# Editing a minibinder against Sporolactobacillus acetolactate synthase

The binder covered an exposed β-strand and the neighbouring helix of acetolactate synthase from Sporolactobacillus. Its third strand paired with the target strand, and its second helix lay against the target helix.

Target sequence, possibly a single domain of the enzyme: MLRTIVATVSSGSNVLIRMTALMAKSAIRIESLHMQRSNTQENISRISMLVDVENERQTARYVNQLDRLVDVISVADMT

Starting binder, 69 residues: MSDDDYFTIRVSGTEYFVPVDAPGPDEAAERLAERPIPDLEVRFVVSSESSQAAAIRILARVLERVLAR

Predicted structure:
Amino acid sequence: MLRTIVATVSSGSNVLIRMTALMAKSAIRIESLHMQRSNTQENISRISMLVDVENERQTARYVNQLDRLVDVISVADMT
Amino acid sequence: MSDDDYFTIRVSGTEYFVPVDAPGPDEAAERLAERPIPDLEVRFVVSSESSQAAAIRILARVLERVLAR
């Protein structure tokens, strides 16, 4: 099932590198990723991920893993 | 069995197609390095978990080169 996960992050090279490392280790299918710099908040970016998961439990595990990363301000399933 | 496996990177209206078994997209990395903070969209077209991991490793290399500058 398709879920949309939206993260707000502090802008910087390290958060993207850490997120891609987590994504590469993940057992879930990732369809797309979109990163947009905030026009109104300095050094803030929004990252949207479209993922294909087997169930909502799998989604929650992935969201929790993302939430623990340094420079991730917030993350939620926004489907 | 990685048929037609690739990903795309779109930056400021320009789209690059990257096969998962090829060297990273040097052109995309050079274009991204010209900008202070990219607005980018990545779409994965992969048939397996191993192809996705390969695609993400290439993407990480692109981002690392861009952000090291």

All structures and binding outcomes were computed from modelled interfaces, not measured. Each step edited the template, meaning the best design up to that point.

## Glu41Arg and Arg61Glu

On the binder's strand, Glu41 grazed target Leu33 and His34, while helix residue Arg61 had no lasting contact. These edits raised predicted affinity and entered the template. Arg41 rested against target His34 and Glu61 stayed off the interface. The closer packing may have helped, but neither edit was tested alone.

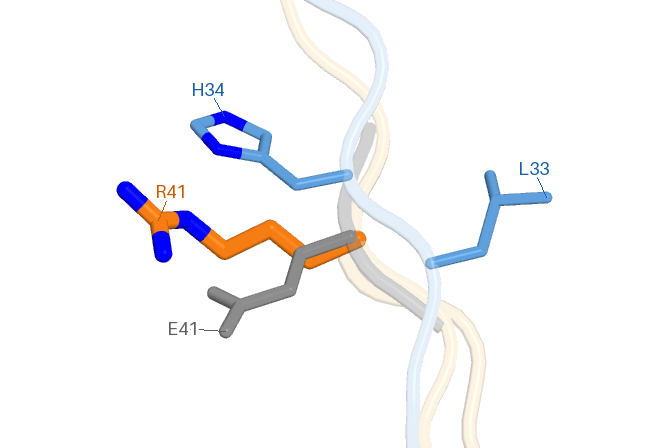
Glu41Arg, with the old side chain in gray, the new one in orange, and target Leu33 and His34 in blue. The close-ups each come from a single predicted structure, whose polar contacts are dashed; the text follows the consensus of the predictions, so the two can differ.

## Phe44Met

Strand residue Phe44 leaned on target Ile30 and shared a backbone hydrogen bond with target Glu31. Adding Phe44Met was expected to weaken binding, so it was dropped. Methionine kept both interactions, leaving the loss unexplained by contacts, although a rigid ring may have filled the space better.

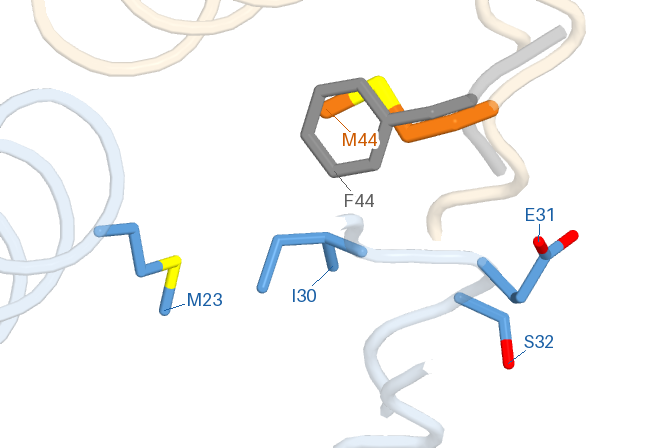
Phe44Met beside target Met23, Ile30 and Glu31.

## Asp39Pro, Arg41Lys and Leu67Phe

Asp39 hydrogen-bonded to target His34, which Arg41 also touched, and Leu67, near the helix end, met target Leu16. With these edits, binding dropped steeply in the model, and the template stood. The variant could not be reliably placed. Proline, which lacks a backbone NH, may have distorted the pairing strand, though the other edits could have contributed.

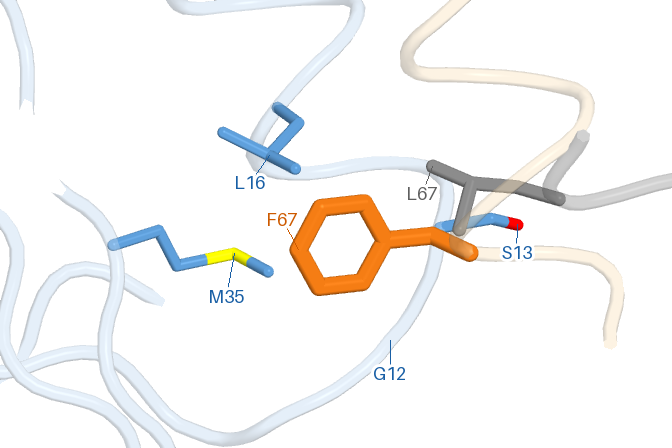
Leu67Phe, overlaid on the template's pose, near target Ser13, Leu16 and Met35.

## Ile37Leu and Leu59Lys

Loop residue Ile37 brushed target Met35 and Arg37, and helix residue Leu59 had no consistent partner. The prediction for this pair was that binding went sharply down, and neither edit was kept. No dependable complex emerged, possibly because lysine brought a charge into a nonpolar stretch of the helix.

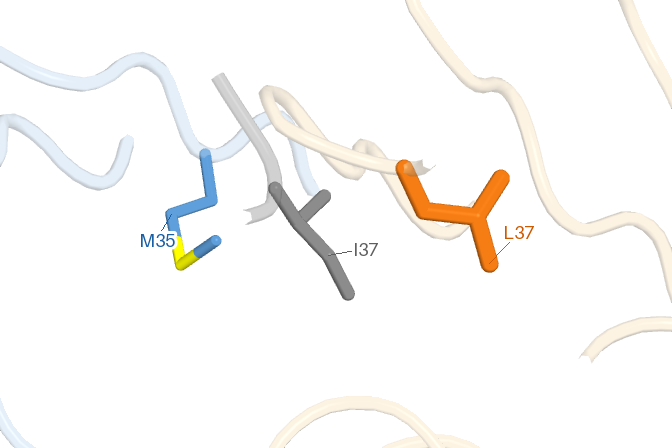
Ile37Leu, overlaid on the template's pose, near target Met35.

## Phe44Tyr

This edit added a hydroxyl to the ring lying on target Ile30. All told, the variant was predicted to bind far more weakly, so phenylalanine stayed. The binder had no well-defined placement, suggesting that the site offered the hydroxyl too little room or no polar partner.

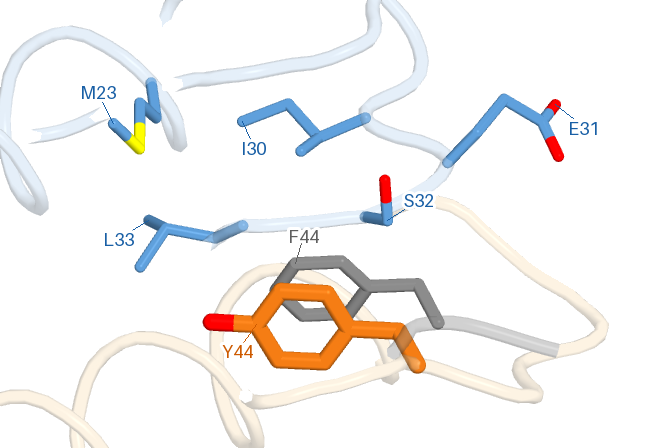
Phe44Tyr among target Met23, Ile30 and Leu33.

## Arg41Glu, Gln52Leu and Ile56Thr

Arg41 touched target His34. On the helix, Gln52 hydrogen-bonded to the backbone of target Ile28 and Ile30, and Ile56 covered target Thr20, Met23 and Ala24. In the prediction, the variant performed worse than the template and was discarded. Glu41 still met the histidine, but Leu52 lost the hydrogen bonds and Thr56 lost target Thr20. Either loss could have mattered.

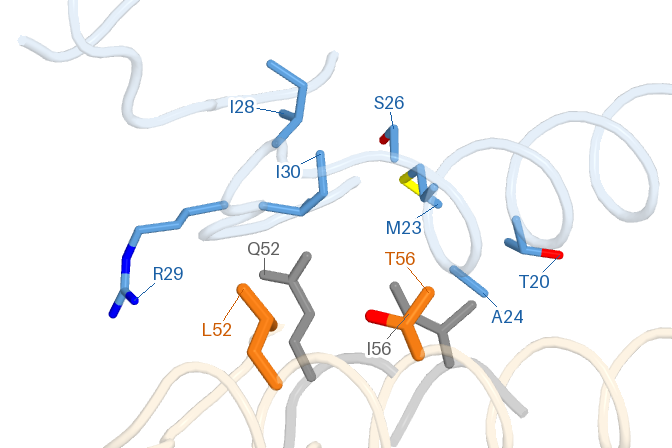
Ile56Thr and Gln52Leu facing target Thr20, Met23, Ala24, Ile28 and Ile30.

## Ile37Leu, Pro38Asp and Glu64Ile

Ile37 skimmed target Met35 and Arg37, Pro38 paired with the latter's backbone, and helix residue Glu64 lay on target Ile17. Together the edits raised modelled affinity and were carried forward. Leu37 remained peripheral, while Asp38 kept the backbone bond and added packing against target Arg37. Ile64 still met target Ile17. Charge complementarity at 38 and a nonpolar match at 64 were both plausible causes.

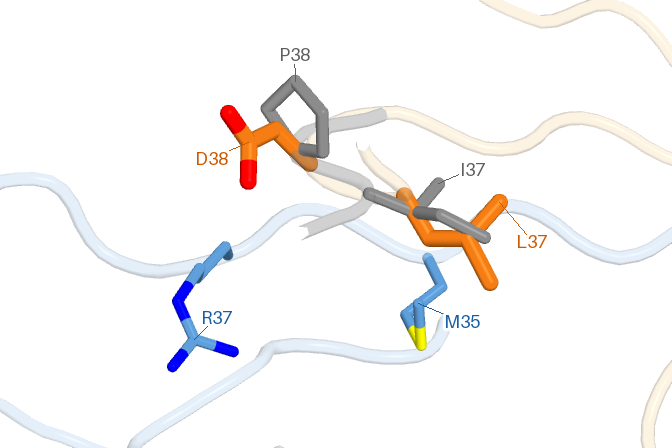
Pro38Asp and Ile37Leu beside target Met35 and Arg37.

## Leu40Trp, Val42Tyr, Val46Gln and Leu67His

Leu40, Val42 and Val46 made backbone hydrogen bonds to target Met35, Leu33 and Arg29 respectively, and Leu67 now touched target Ile17. Adding these edits was expected to make binding much weaker, and none was retained. The binder's position became uncertain, perhaps because two larger aromatics crowded the strand.

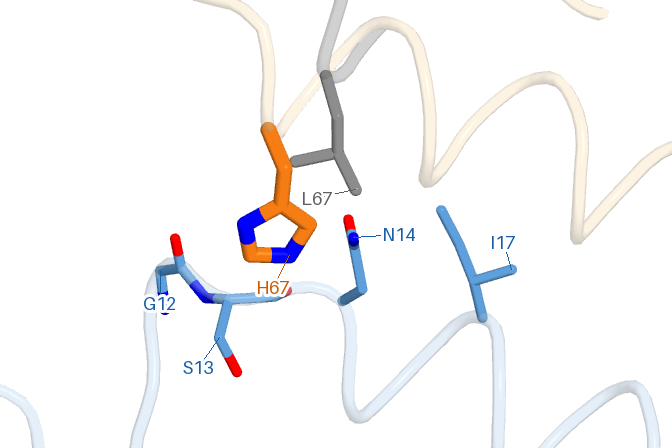
Leu67His, overlaid on the template's pose, near target Ser13, Asn14 and Ile17.

## Met1Val, Leu40Ile and Ile56Val

Met1 was off the interface, Leu40 lay on target Met35, and Ile56 covered target Thr20, Met23 and Ala24. When these edits were tried, modelled binding held about steady, and the template was unchanged. Ile40 and Val56 preserved the old contacts, probably because both remained branched and nonpolar.

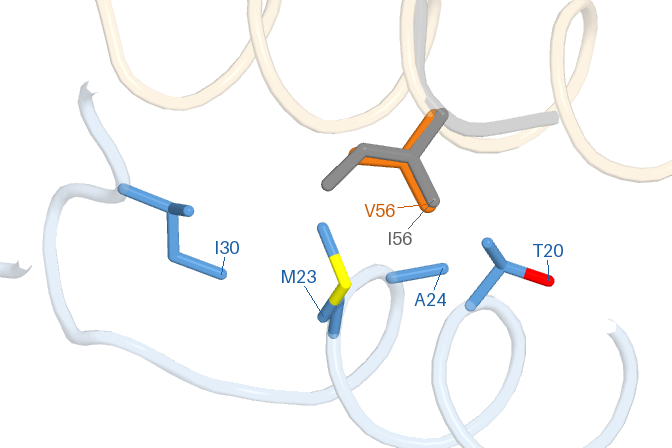
Ile56Val facing target Thr20, Met23 and Ala24.

## Ile56Asn and Leu59Met

Ile56 occupied that same patch, while Leu59 only just reached target Thr20. Here the computed call was that binding fell heavily, and both edits were rejected. Met59 settled on target Thr20, but Asn56 hardly met the patch, and the binder's hydrogen bonds to target Ile28 and Arg29 disappeared. A polar amide probably suited this largely nonpolar surface poorly.

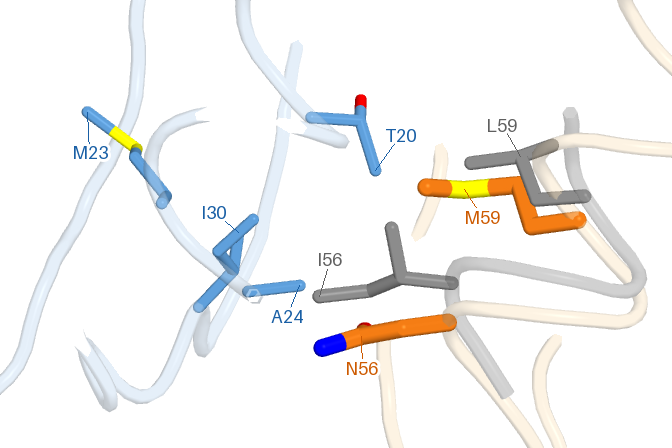
Ile56Asn and Leu59Met near target Thr20, Met23 and Ala24.

## Leu40Tyr

Leu40 met target Met35 through packing and backbone pairing. Overall, the tyrosine variant was predicted to bind more strongly and became the template. Tyr40 kept both interactions, while Val42 gained target Leu33 and Ala53 gained target Ala24, although some other contacts lapsed. The larger ring may have seated the binder more favorably.

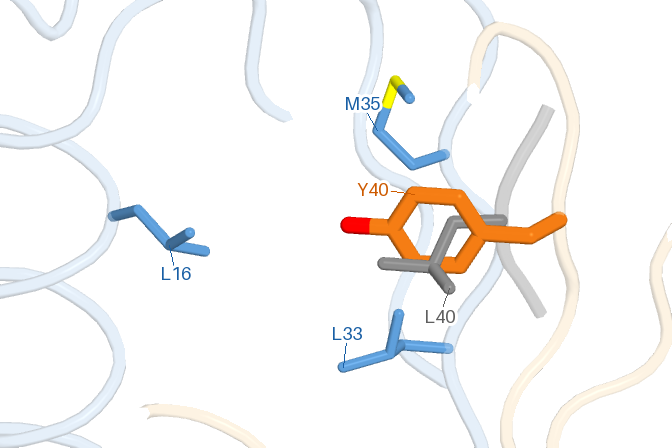
Leu40Tyr among target Leu16, Leu33 and Met35.

## Tyr40Ile, Arg43Glu and Ala53Arg

Tyr40 lay on target Met35, Arg43 grazed target Glu31 and Ser32, and helix residue Ala53 touched target Ala24. The variant performed far worse than the template in the model and was set aside. Ile40 held its contacts, Glu43 stayed marginal, and Arg53 scarcely reached target Ala24. Repulsion between Glu43 and target Glu31, or bulk at 53, may have contributed.

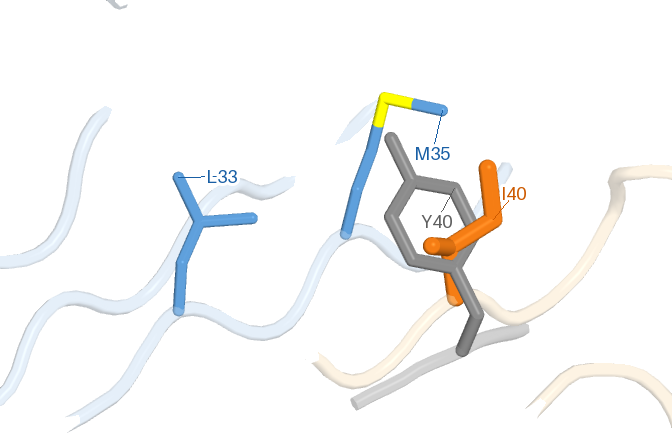
Tyr40Ile beside target Leu33 and Met35.

## Leu59Phe and Ala60Arg

In mid-helix, Leu59 brushed target Leu33 and Ala60 rested on target Thr20. These edits left predicted affinity essentially unchanged and were not adopted. Phe59 reached target Leu16 and Thr20, and Arg60 spanned target Ile17 and Thr20. Ala53 lost target Ala24, which perhaps offset the added packing.

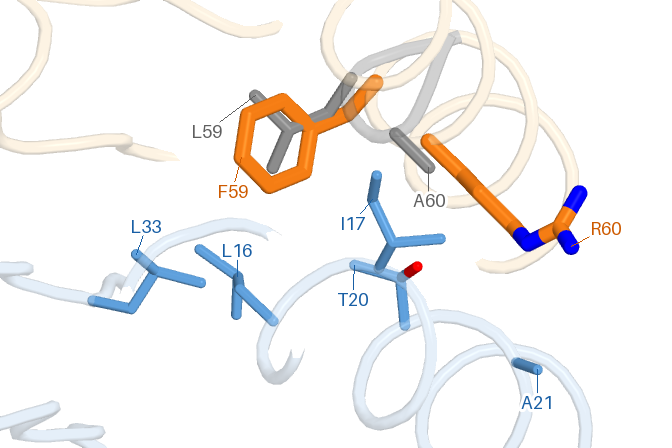
Ala60Arg and Leu59Phe facing target Leu16, Ile17 and Thr20.

## Arg41Glu, Phe44Ala, Ile56Arg and Ile64Val

Arg41 hydrogen-bonded to target His34, Phe44 touched target Ile30, and both isoleucines lay against the target helix. Adding these edits was predicted to weaken binding greatly, and the template stood. No trustworthy arrangement remained. Removing the ring while placing a charge at 56 probably disrupted the nonpolar centre of the interface.

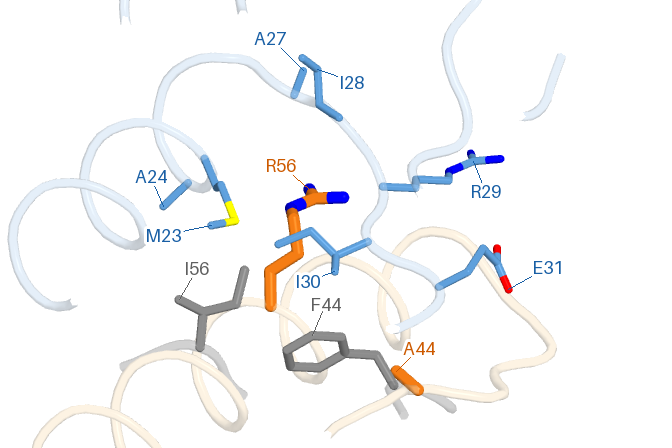
Ile56Arg and Phe44Ala near target Met23, Ala24 and Ile30.

## Tyr40Ile, Ala53Arg and Ile56Val

Tyr40 contacted target Met35, Ala53 target Ala24, and Ile56 the patch around target Met23. With this combination, computed binding dropped, so it was not kept. Ile40 and Val56 retained their partners, but Arg53 only skimmed target Ala24, and Ala60 lost target Thr20. Arginine may have nudged the helices apart, though losing the tyrosine could also have counted.

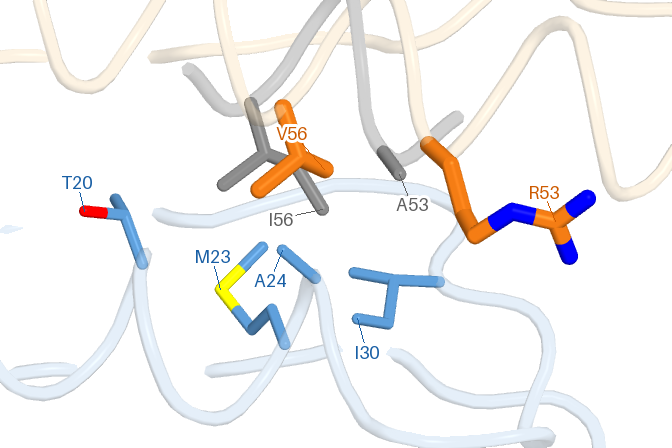
Ile56Val and Ala53Arg facing target Thr20, Met23 and Ala24.

## Ser12Ala, Tyr16Val, Tyr40Ile and Ala60Arg

The binder's Ser12, in a loop, and Tyr16, on its second strand, had no stable target contact. Tyr40 touched target Met35, and Ala60 target Thr20. The prediction was that binding went up, and all four edits were kept. Ile40 added target Leu16, Arg60 added target Ile17, and Ala12 and Val16 stayed off the interface. Broader coverage of the target helix may have helped, as might changes within the binder's fold, but no edit was isolated.

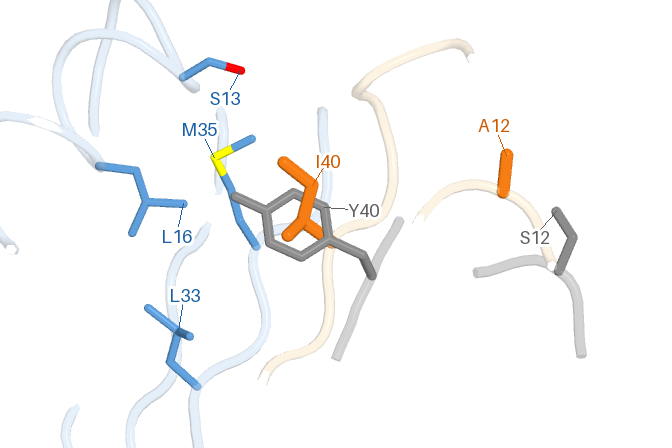
Tyr40Ile and Ser12Ala, with target Ser13, Leu16, Leu33 and Met35.

## The accumulated edits

The best design carried Ser12Ala, Tyr16Val, Ile37Leu, Pro38Asp, Leu40Ile, Glu41Arg, Ala60Arg, Arg61Glu and Glu64Ile. It was predicted to bind far better than the starting binder, through a confidently modelled interface.

Final sequence: MSDDDYFTIRVAGTEVFVPVDAPGPDEAAERLAERPLDDIRVRFVVSSESSQAAAIRILREVLIRVLAR

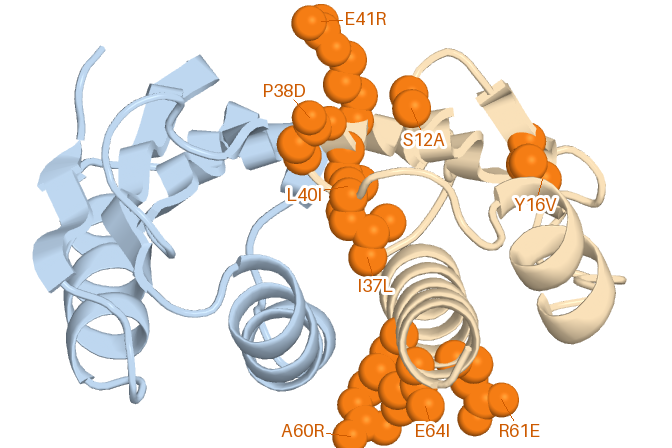
The final complex, with the target in pale blue, the binder in pale orange, and side chains that differ from the start as orange spheres.

## What the target wanted

The predictions favored an intact binder strand pairing with target Glu31, Leu33 and Met35. Along it, they favored phenylalanine at 44 and a largely nonpolar residue at 40, where tyrosine beat leucine and isoleucine served in combination. Asp38 against target Arg37, and Asp39 and Arg41 against target His34, featured in the best design, though none was tested alone.

On the binder's helix, they favored Gln52 for hydrogen bonds to the target backbone, a small residue at 53, and a branched nonpolar one at 56. Leu59, Arg60, Leu63, Ile64 and Leu67 together covered target Leu16, Ile17 and Thr20.

The clearest things to avoid were methionine and especially tyrosine at 44. Combined edits also cautioned against proline at 39, large aromatics at both 40 and 42, glutamate at 43, arginine at 53, polar or charged residues at 56, and lysine at 59.